User: How can a small protein grip a surface where exposed aromatic and aliphatic side chains lie among lysines and acids? The target is a PUA domain-containing protein from Nanoarchaeota.

Target: MKSLDKKSRKNLIEILKNNYKIECEKLKNENIFLDEENNIYIYNNIPIAFIKDNKIYPTIFLINECETNMNYIKVNIGAKEKILNGADVFRPGIIEFSDFKKDEIILIISEDDKLLAIGRALYDSNDAIKMEKGKIIENIHYYGDKITKYYLNKIKN

Starting minibinder: VSYSLDVEIKDPNFSVEAVFLDPKGTFVIILSDKARERDRTVLLDVKDIKAREAAGEAEDGWLPLSIIESSSEEDSEGDEVVEVGRYRLKESNQ

Model: It must cover greasy patches while giving nearby charges a partner or water. All structures and binding effects here are computed, not measured. Each mutant is compared with the reference, the best design so far. Swaps are in the binder, and the residues they touch are the target's.

User: What about Asp22Ile with Ser72Asp? Asp22 hydrogen-bonds to Tyr143, and Ser72 makes a backbone hydrogen bond with Lys82.

Model: The pair is predicted to be tolerated, leaving the reference unchanged. Ile22 rests against Tyr143, while Asp72 has no lasting partner. Neither hydrogen bond seems essential.

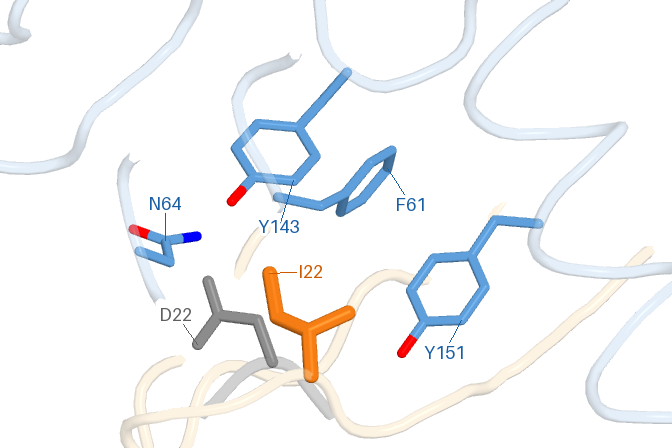
Asp22Ile near Tyr143 and Phe61, with the old side chain gray, the new one orange and target residues blue. Only one of the repeated predictions is pictured each time, with dashes for its possible hydrogen bonds; the text follows the consensus of the predictions, so the two can differ.

User: And Asp79Asn? Asp79 grazes Gly78 and Lys82.

Model: It is predicted to be harmless, without improving on the reference. Asn79 only brushes Gly78, so the charge probably contributes little in this setting.

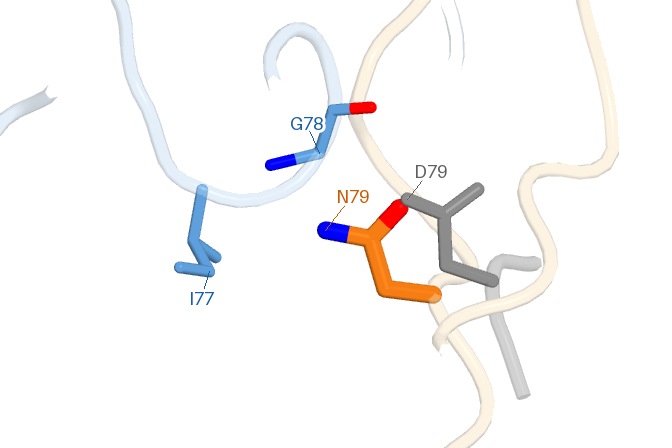
Asp79Asn near Ile77 and Gly78, with the old binder laid onto the new pose.

User: Val28Pro with Glu74Arg? Val28 touches Tyr143; Glu74 lies against Phe90 and Pro92 and hydrogen-bonds to Gly134's backbone.

Model: This mutant is less likely to bind, by the model. Pro28 still meets Tyr143, but Arg74 hardly reaches Phe90, and neighboring binder residues lose Lys82. Proline may disturb the strand, or charge reversal may displace the loop.

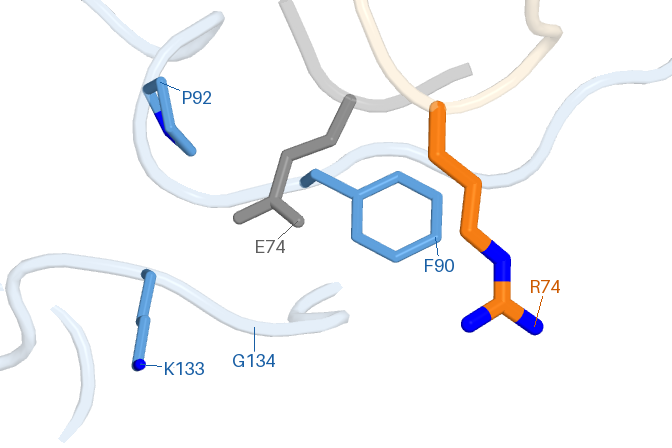
Glu74Arg beside Phe90, Pro92, Lys133 and Gly134.

User: Asp22Thr with Ser76Tyr? Asp22 has its bond to Tyr143, and Ser76 skims Gly78 and Lys82.

Model: Together they are predicted to stabilize the complex, and both enter the reference. Thr22 leans on Tyr143, while Tyr76 spreads across Gly78, Ala79, Lys82, Pro92 and Gly93. The ring plausibly fills a hollow that serine leaves empty, though neither swap is tested alone.

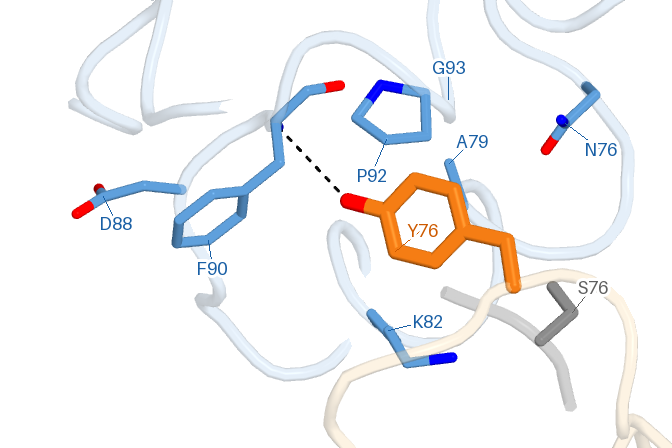
Ser76Tyr among Ala79, Lys82, Phe90, Pro92 and Gly93.

User: Asp45Glu? Asp45 forms a salt bridge with Lys114.

Model: The predicted effect is damaging. Glu45 still touches Lys114, but the bridge is gone. The extra methylene probably carries the carboxylate out of position.

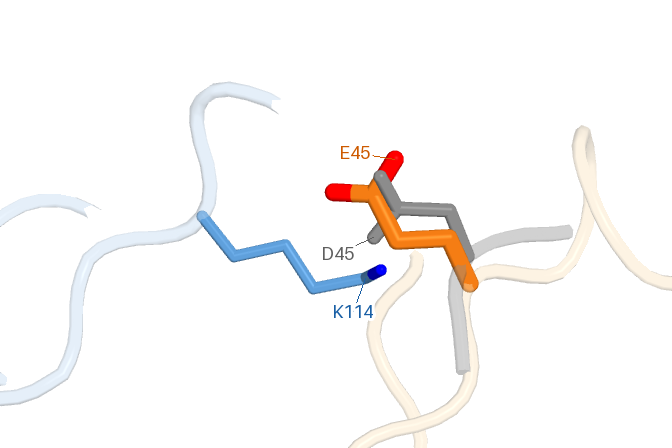
Asp45Glu beside Lys114.

User: Lys24Ile with Thr41Met? Lys24 contacts Asn64, and Thr41 sits against Leu84 and Tyr143.

Model: These are predicted to be severely harmful, and no reliable binding arrangement emerges. Methionine may crowd threonine's niche, or isoleucine may suit the polar Asn64 poorly; the effects cannot be separated.

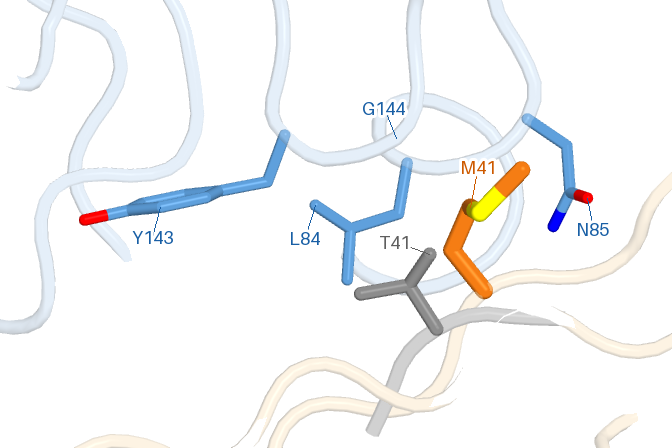
Thr41Met near Leu84, Asn85, Tyr143 and Gly144.

User: What does Thr41Ser do at that same Leu84 and Tyr143 niche?

Model: It is predicted to destabilize the complex. Ser41 keeps Leu84 and hydrogen-bonds to Tyr143's backbone, but no longer nestles against that residue. Binder Arg38 and Arg40 also lose their links to Asn85 and Glu81, respectively. Threonine's methyl group may seat this strand.

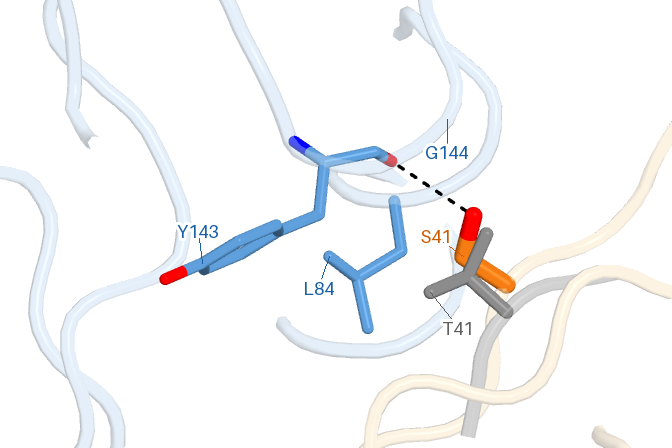
Thr41Ser near Leu84, Tyr143 and Gly144.

User: Asp79Glu? In the current reference, Asp79 makes a salt bridge with Lys82.

Model: This swap is predicted to be advantageous and is carried forward. Glu79 trades the bridge for a hydrogen bond to Gly78's backbone, while binder Asp75 gains Pro92 and Tyr76 gains Phe90. Longer reach, which asparagine lacks, may let the adjoining loop settle.

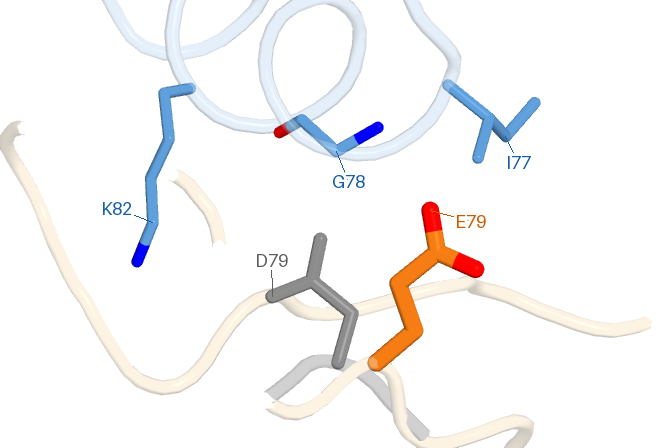
Asp79Glu near Ile77, Gly78 and Lys82.

User: Glu74Leu? Glu74 now rests on Phe90.

Model: By the model, binding becomes less likely. Leu74 leaves Phe90 and only skims Lys82, and binder Asp75 loses Pro92. Even beside an aromatic ring, an acid may position this loop better than a hydrophobic group does.

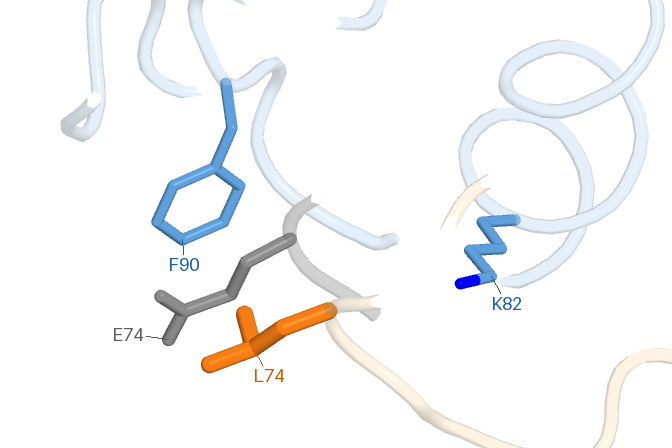
Glu74Leu near Lys82 and Phe90.

User: Leu44Phe? Leu44 makes glancing contact with Lys114.

Model: The prediction is neutral, so leucine stays. Phe44 is equally peripheral, and its added bulk apparently finds nothing to cover.

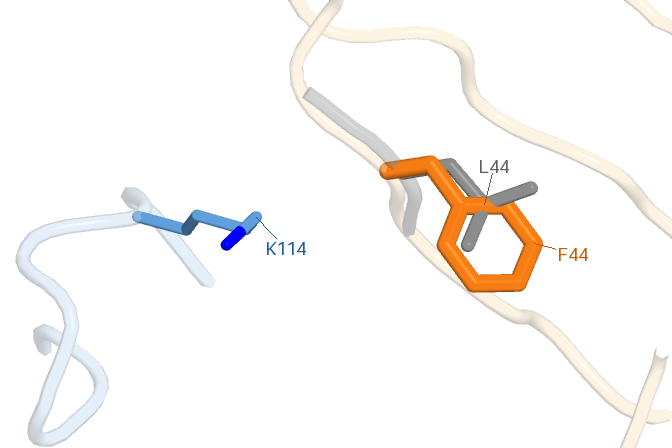
Leu44Phe near Lys114.

User: Val82Ile? The binder's Val82 has no persistent contact with the target.

Model: It is predicted to be helpful and joins the reference. Ile82 also stays clear of the target, but binder Ile67 and Glu69 now touch Glu81, and Ser70 bonds to Gly78's backbone as Glu79 lets go. Any benefit seems indirect, perhaps through packing within the binder.

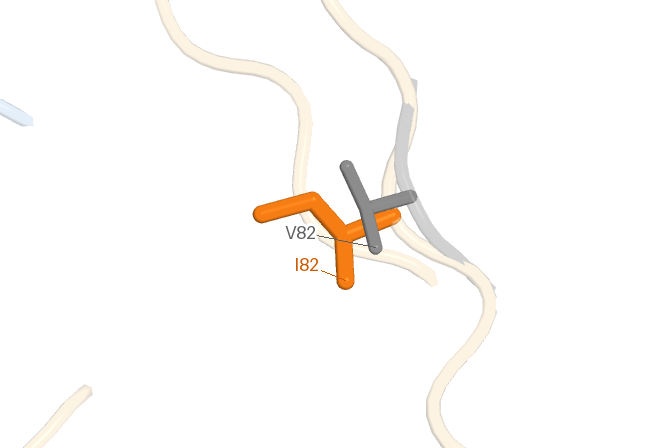
Val82Ile, with no target residue close enough to draw.

User: Phe20Thr? Phe20 nestles among Phe61, Tyr143, Thr148, Tyr151 and Leu152.

Model: Here the predicted result is harmful. Thr20 touches only Leu152 and Ile155, and binder Thr41 loses Leu84 and its bond to Tyr143's backbone. A small polar residue probably cannot fill this aromatic pocket.

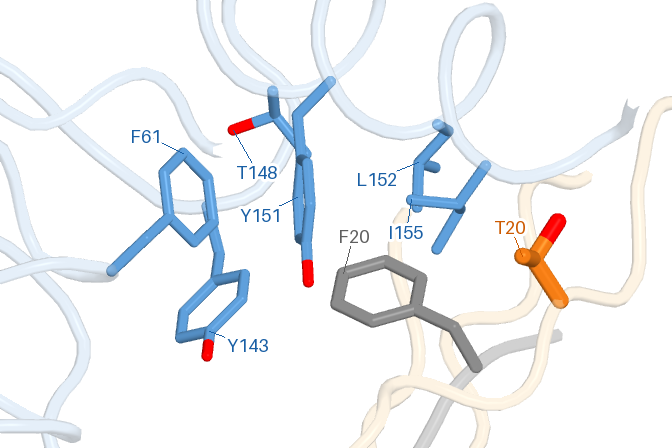
Phe20Thr among Phe61, Tyr143, Tyr151, Leu152 and Ile155.

User: Arg38His with Glu69Ile? Arg38 forms a salt bridge with Glu81 and hydrogen-bonds to Asn85. Glu69 lies against Glu81 despite their like charges.

Model: The pair is predicted to destabilize the complex greatly. His38 keeps the Asn85 bond but loses the bridge, Ile69 hardly meets Glu81, and binder Glu73 loses its salt bridge with Lys82. Histidine, shorter and mostly uncharged, is a plausible cause, though isoleucine may contribute.

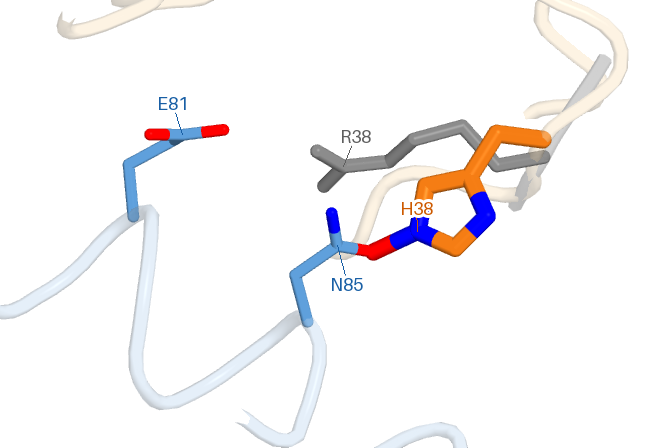
Arg38His beside Glu81 and Asn85.

User: Leu43Tyr with Glu69Lys? Leu43 touches Lys114 and Tyr143, and Glu69 again faces Glu81.

Model: This mutant is far less likely to bind, by the model, which finds no dependable placement for it. Lysine might be expected to attract Glu81, but tyrosine could overfill leucine's space. Alternatively, Glu69 may matter in a way its contacts do not explain.

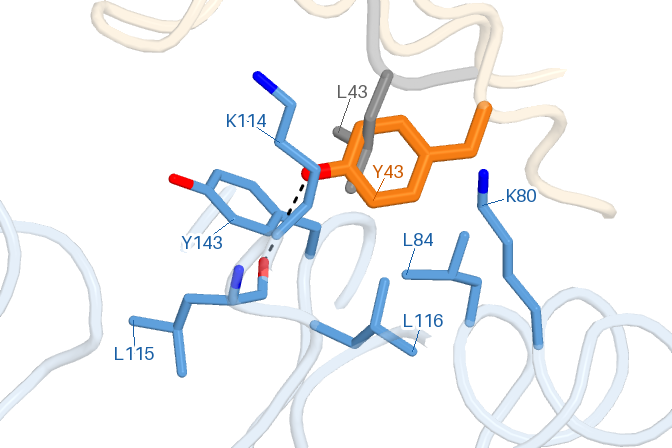
Leu43Tyr near Lys80, Leu84, Lys114 and Tyr143.

User: Phe20Met, in the pocket running from Phe61 and Tyr143 to Leu152?

Model: It is predicted to be damaging. Met20 reaches Tyr151, Leu152 and Ile155 but misses Phe61, Tyr143 and Thr148, and binder Thr41 slips as it does with Thr20. Hydrophobicity alone seems insufficient; the pocket probably needs a broad, rigid ring.

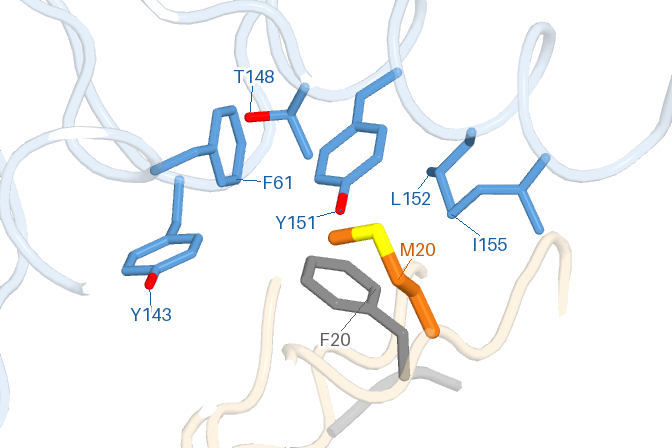
Phe20Met among Phe61, Tyr143, Tyr151, Leu152 and Ile155.

User: Which design comes out best?

Model: The one carrying Asp22Thr, Ser76Tyr, Asp79Glu and Val82Ile. It is far more likely to bind than the start, by the model, and its interface is predicted with confidence.

Final minibinder: VSYSLDVEIKDPNFSVEAVFLTPKGTFVIILSDKARERDRTVLLDVKDIKAREAAGEAEDGWLPLSIIESSSEEDYEGEEVIEVGRYRLKESNQ

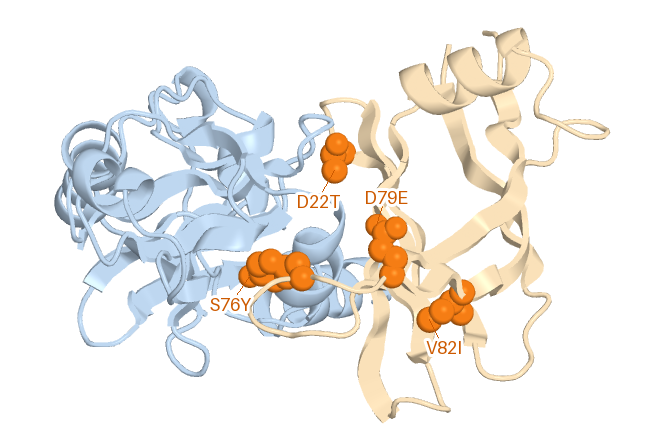
The whole final complex, with the target pale blue, the binder pale orange and side chains that differ from the start as orange spheres.

User: So what does this target want from a binder?

Model: The predictions favor an aromatic ring at binder position 20 for the pocket around Phe61 and Tyr151, threonine at 41 against Leu84 and Tyr143, and a short acid at 45 for Lys114. In the loop, they favor glutamate at 74 beside Phe90 and probably tyrosine at 76 over Gly78 and Pro92, supported by glutamate at 79 and isoleucine at 82.

Evidence from paired swaps is less certain, but suggests keeping binder Arg38 for the target's Glu81 and Asn85, along with Lys24, Val28, Leu43 and Glu69. Positions 22, 44 and 72 look more permissive.

The predictions argue against removing the ring at 20, shrinking 41, lengthening 45 or replacing the acid at 74. Added bulk at 41 or 43 and proline at 28 also look risky.